# A nanobody against the phosphocarrier protein HPr

Target, HPr from Lachnospiraceae: MVEGVARISNPTGLHARSASQFTHFTNKFKCKIHLVQDDVISNAKSILNVLVLGLEQGMDVTVRVDGPNEKNVLKEVINYIETLED

Starting nanobody: QVQLQESGGGLVQAGGSLRLSCAASEHNPNLRVGGWFRQAPGKEREFVAAIRVISGTLYYADSVKGRFTISRDNAKRTQYLQMSSLKPEDTAVYYCAAPILEPIGGSYLGTDYWGQGTQVTVSS

A model of the two together, with the target as the first chain:
């Protein structure tokens, strides 16, 4: 299991369309992927779980990856989040 | 434990309307988002709509935007999906769902809870 921090930079954050697109992306990987904010652990493969966090522009979120190729998967997920566009 | 119950499904002609309801069995302060999904036979379950409980922020899949409206009555612990301009392609089992934050070792884990589903059939 590996962890890293991603910063939300797009104006609408991880909401609606971006949350849907994000879960399609994360579902490509065999790893378990979670988003962690404060004391809440959300399944990054579930759109409703992602929406629970209310991730907005300027927030940080911890990405947790556990499974095959987890170090590279972590880098890909962080990059995806940090390069989100509206 | 929270249980979700859908109602309001049925048979309707194309162009018609239906209103689905999803009631929670008890109040849960850790319920932050409510959602609707649907699954047609032989297809994957797909997202339809969601609402944030406190802010009232609404989310819709592109395929239903402008035709469906999600809403919530917090006092009744009930969320609604108002479906209008129905098409045969909207035929599916509709599920309500909600993530509930459950304690796990000093943290909270979001666990998705699902209703049993309600059939919506749109005839041409």
């Amino acid at each position: 299991m590996v962890e890293g921090v991603a910063r939300i930079s797009n104006p609408t954050g991880l909401h609606a369309r971006s949350a849907s697109q994000f879960t399609h992306f994360t579902n490509k990987f065999k790893c378990k992927i979670h988003l962690v904010q404060d004391d809440v652990i959300s399944n990054a493969k579930s759109i409703l779980n992602v929406l629970v966090l209310g991730l907005e522009q300027g927030m940080d979120v911890t990405v947790r990856v556990d499974g095959p190729n987890e170090k590279n998967v972590l880098k890909e997920v962080i990059n995806y989040i940090e390069t989100l566009e509206d | 434990q929270v249980q979700l119950q859908e109602s309001g499904g049925g048979l309707v002609q194309a162009g018609g309307s239906l209103r689905l309801s999803c009631a929670a069995s008890e109040h849960n302060p850790n319920l932050r988002v409510g959602g609707w999904f649907r699954q047609a036979p032989g297809k994957e379950r797909e997202f339809v709509a969601a609402i944030r409980v406190i802010s009232g922020t609404l989310y819709y899949a592109d395929s239903v935007k402008g035709r469906f409206t999600i809403s919530r009555d917090n006092a009744k612990r009930t969320q609604y999906l108002q479906m209008s301009s129905l098409k045969p392609e909207d035929t599916a089992v509709y599920y309500c769902a909600a993530p509930i934050l459950e304690p796990i070792g000093g943290s909270y884990l979001g666990t998705d809870y699902w209703g049993q589903g309600t059939q919506v059939t749109v005839s041409s």

The site spans HPr's helical residues A16, R17, I47–N49 and L51–L53, strand residues V40 and I41, and loop residues H15, D39, S46 and G54. All structures and binding effects here come from computer prediction, not laboratory testing. Numbering is sequential along each chain, with no antibody scheme. Mutations are always in the nanobody, and each trial builds on, and is compared with, the best design so far.

## The strand edge and the helix face

What does Y108R do in CDR3?

Prediction: Binding is essentially unchanged, and the mutation is not kept. Arginine trades packing on target D39 and V40 for a salt bridge to D39. Backbone hydrogen bonds to target D39 and I41 persist, and may matter more than either side chain.

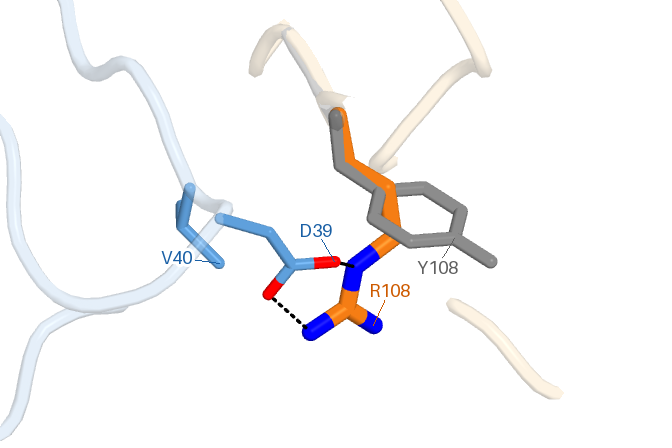
Y108R near target D39 and V40, with the old side chain gray, the new one orange and target residues blue. Each close-up shows one of several predicted models, with close polar atoms joined by dashes; the text follows the consensus of the predictions, so the two can differ.

How does V33R+R52K, in CDR1 and CDR2, fare?

Prediction: A large loss, with no reliable binding pose. V33 had rested against target L51 and V52, while R52 hydrogen-bonded to the backbone of L51. A long, charged residue probably suits that greasy patch poorly, though lysine may share the blame.

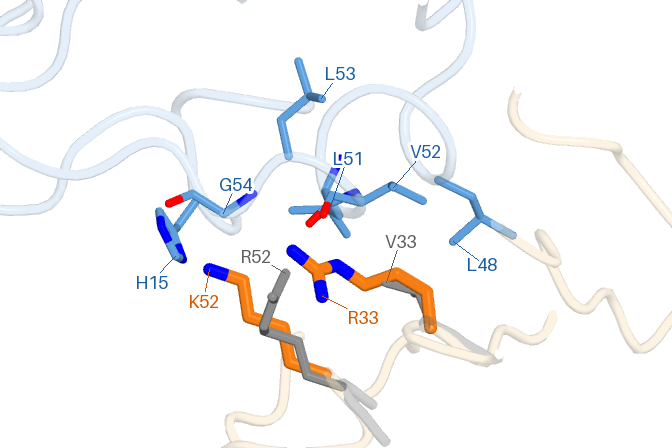
V33R+R52K overlaid on the earlier pose, near target L48, L51 and V52.

What follows from S107I+L109I in CDR3?

Prediction: The variant scores below the starting design. Both original residues lay against target I41; I107 has no lasting contact, and I109 only grazes it. Nanobody G110 also loses its hydrogen bond to target N49.

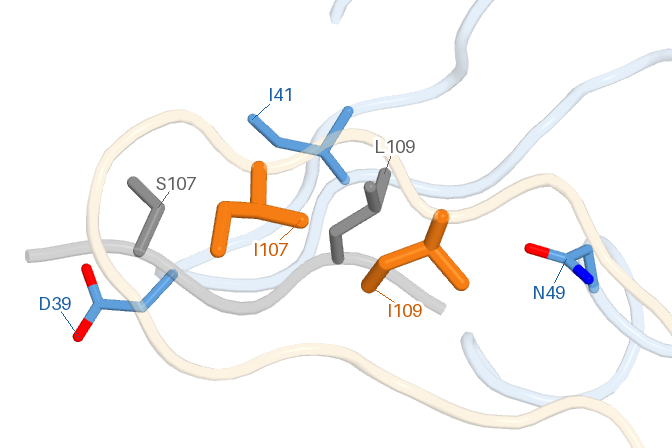
S107I+L109I near target D39, I41 and N49.

## Around target S46 and N49

What happens with D112F, late in CDR3?

Prediction: It is predicted to bind far more weakly, with no dependable pose. Aspartate hydrogen-bonded to target S46 and N49, which a phenyl ring cannot do.

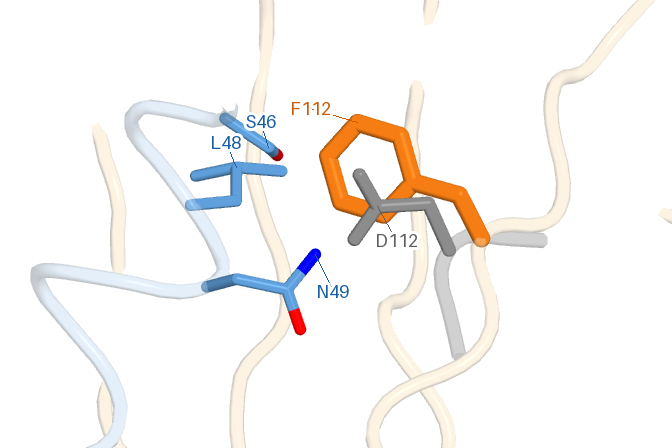
D112F near target S46, L48 and N49.

And A50I+D112L, in CDR2 and CDR3?

Prediction: This scores far below the starting design. I50 turns faint contacts into packing on target I47, L48 and L51, while L112 meets L48 but forfeits the aspartate's hydrogen bonds. Both nonpolar replacements at 112 accompany large losses, suggesting a need for polarity there.

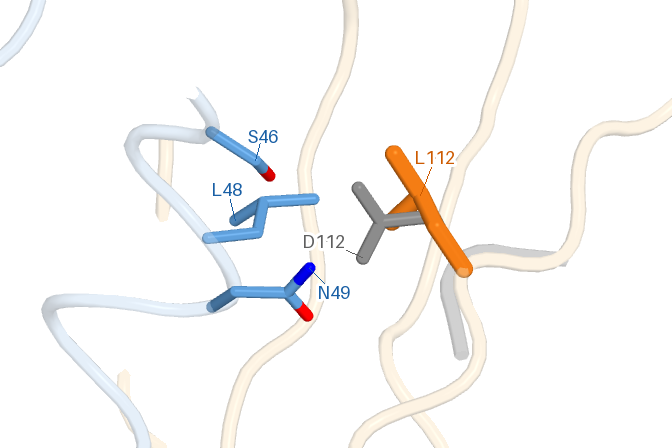
D112L near target S46, L48 and N49.

How does I54Y+T111R, in CDR2 and CDR3, compare?

Prediction: A predicted gain, making this the best design so far; both mutations carry forward. Neither residue at 54 holds a contact, both at 111 merely brush target N49, and nanobody G110 loses its bond to N49. The contacts do not explain the gain, and neither mutation can be credited alone.

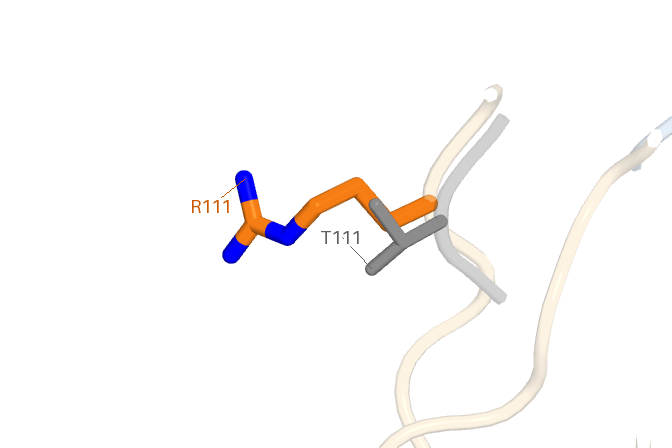
T111R, with no target residue close enough to draw.

## The helix around target L51 and V52

What is the effect of V33I+R52N, in CDR1 and CDR2?

Prediction: The pair is predicted to bind much worse. Isoleucine preserves valine's packing on target L51 and V52, but asparagine loses arginine's hydrogen bond to the L51 backbone. Its shorter reach is a plausible cause, although the two mutations are not separated.

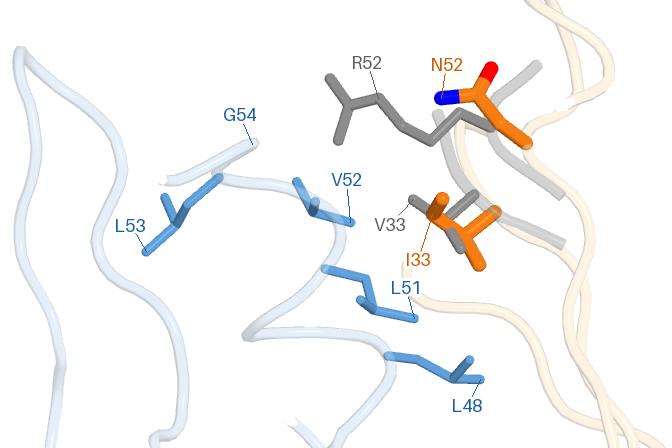
V33I+R52N near target L51, V52 and L53.

What does P99N do near the start of CDR3?

Prediction: A large predicted gain, and the new best design so far. Asparagine retains proline's contacts with target L48 and V52 and adds N49. Nanobody R32 gains packing on V52, F47 reaches L51, and G110 recovers its bond to N49. Some contacts disappear, including hydrogen bonds from nanobody Y59 to target H15 and from D112 to N49. Replacing the rigid proline may let the loop settle more comfortably.

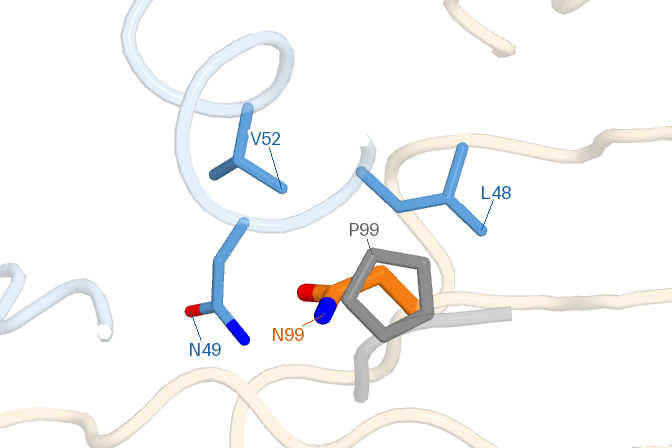
P99N near target L48, N49 and V52.

With N99 in place, how does Y59F+L101P, in CDR2 and CDR3, fare?

Prediction: It scores far below the best design so far and finds no convincing pose. Y59 had covered target H15, A16 and L51, and L101 had leaned on V40. Proline could distort CDR3, but the missing tyrosine hydroxyl may also matter.

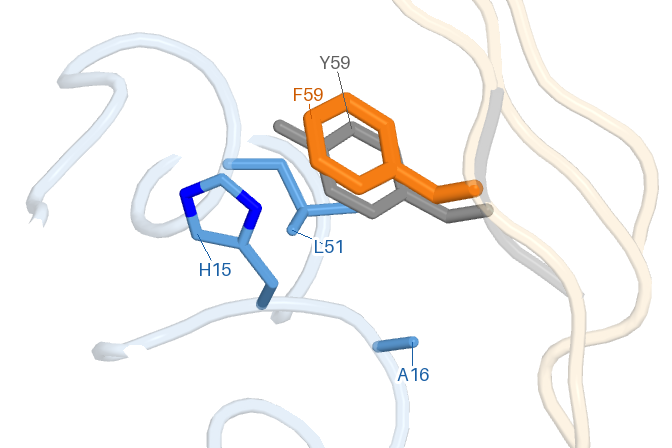
Y59F near target H15, A16 and L51.

## CDR3 and its neighbours across the site

What comes of S107N+G110S in CDR3?

Prediction: A predicted loss. N107 still meets target I41. S110 keeps the backbone bond to I41, hydrogen-bonds to N49 and adds contact with S42. However, nanobody N99 loses its packing on target N49 and V52, so a side chain at 110 may displace it.

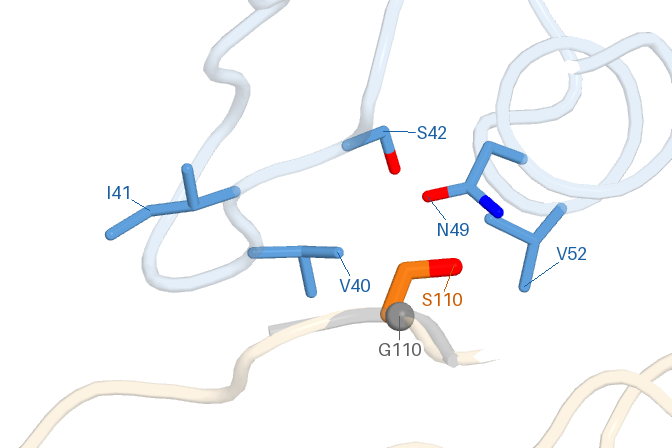
G110S near target I41, S42 and N49.

What happens with N99G in CDR3?

Prediction: It is predicted to bind far more weakly. Glycine loses the contact with target N49 and hardly reaches L48 or V52, while nanobody G110's bond to N49 disappears. Flexibility alone therefore seems insufficient: the position apparently needs a side chain to fill it.

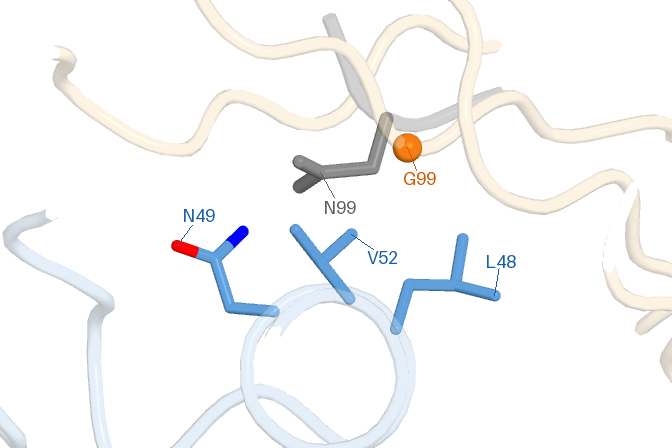
N99G near target L48, N49 and V52.

How does Y59R+S107Y, in CDR2 and CDR3, compare?

Prediction: A large loss, leaving the pose uncertain. Arginine replaces the ring that lay over target H15, A16 and L51, and a bulky tyrosine replaces the serine beside I41. Either could disturb the fit.

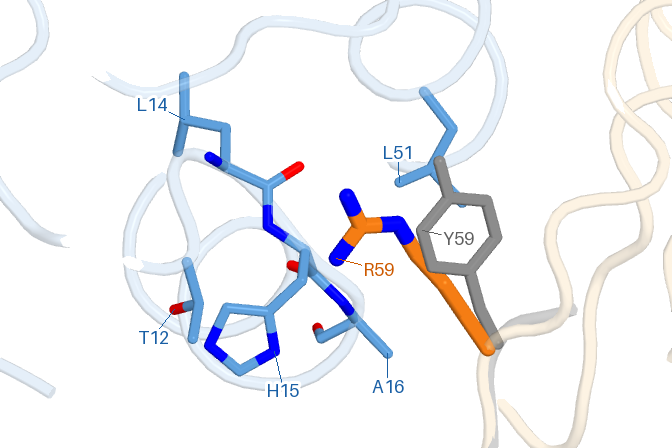
Y59R overlaid on the earlier pose, near target H15, A16 and L51.

What does S107P do by itself?

Prediction: It scores below the best design so far. Proline touches target I41 just as serine does, so the contacts offer no explanation. It may constrain the backbone beside nanobody Y108, which pairs with the target's strand edge.

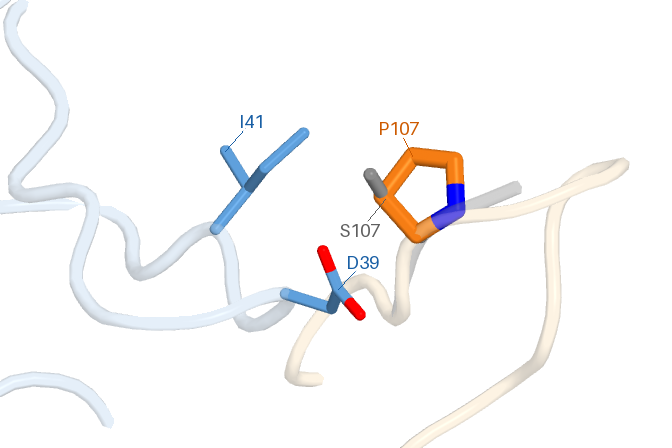
S107P near target D39 and I41.

What follows from N99Y+L109F, both in CDR3?

Prediction: The variant is predicted to bind much worse, without a trustworthy pose. N99 had fitted against target L48, N49 and V52, and L109 against I41. One or both aromatic rings may be too large for these spaces.

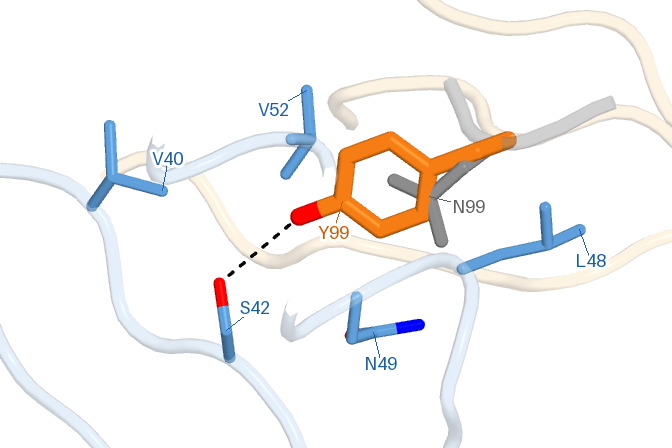
N99Y near target L48, N49 and V52.

What is the effect of A97V+L101I in CDR3?

Prediction: A large predicted loss. Valine firms up alanine's faint contact with target L48, but isoleucine only skims V40, where leucine had packed. Nanobody N99 and G110 also lose their contacts with target N49. Branching close to the backbone may shift the loop.

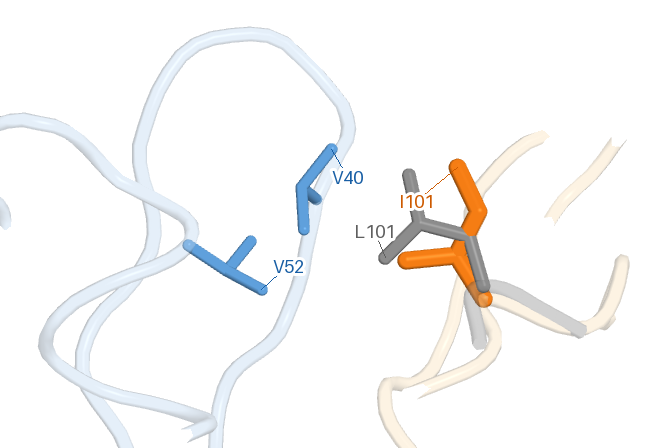
L101I near target V40 and V52.

How does Y59F+Y108I, in CDR2 and CDR3, fare?

Prediction: It scores far below the best design so far. F59 retains tyrosine's packing, and I108 keeps both backbone bonds while adding contact with target V40. Elsewhere, nanobody F47 leaves target L51, and R52 loses a hydrogen bond to the V52 backbone. Both variants containing Y59F fare badly, which casts suspicion on it without isolating it.

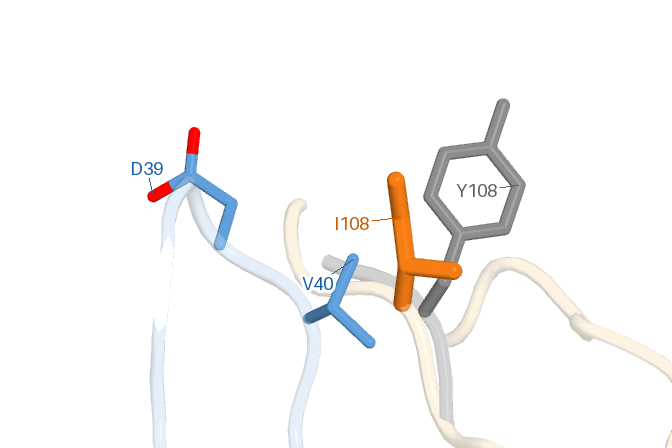
Y108I near target D39 and V40.

## What HPr wants from a binder

The best design overall, I54Y+P99N+T111R, is predicted to bind far more tightly than the starting nanobody, with a confidently modelled interface.

Final nanobody: QVQLQESGGGLVQAGGSLRLSCAASEHNPNLRVGGWFRQAPGKEREFVAAIRVYSGTLYYADSVKGRFTISRDNAKRTQYLQMSSLKPEDTAVYYCAANILEPIGGSYLGRDYWGQGTQVTVSS

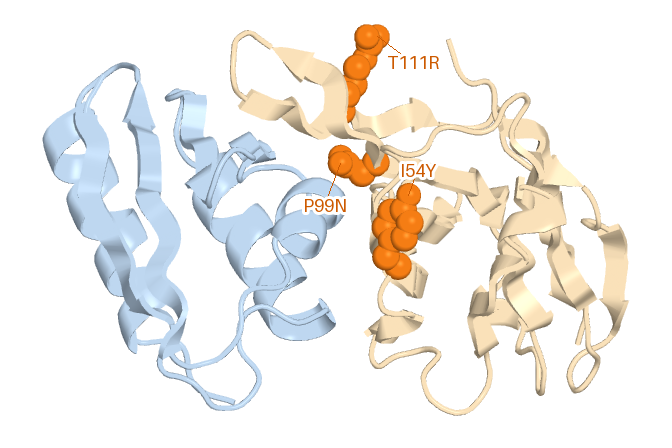
The final complex, with HPr pale blue, the nanobody pale orange and side chains that differ from the start as orange spheres.

The predictions favor hydrophobic cover for target I47, L48, L51 and V52, supplied by nanobody V33, F37 and F47, with Y59 extending over target H15 and A16. They favor a compact polar residue at 99, where asparagine scores far above both proline and glycine. Around this core, nanobody R52 hydrogen-bonds to the backbone of target L51 and V52, D112 bonds to S46, and the untested D62 forms a salt bridge with R17.

Along the strand edge, the predictions favor preserving the backbone bonds from nanobody Y108 and G110 to target D39 and I41, with serine at 107 and leucines at 101 and 109. Position 108 tolerates arginine. Y54 and R111 are favored as a pair, for no evident reason.

The changes to avoid, by these predictions, are nonpolar residues at 112, glycine at 99 and proline at 107. Evidence from paired mutations also argues against replacing R52 or Y59, or adding bulk and branching along CDR3.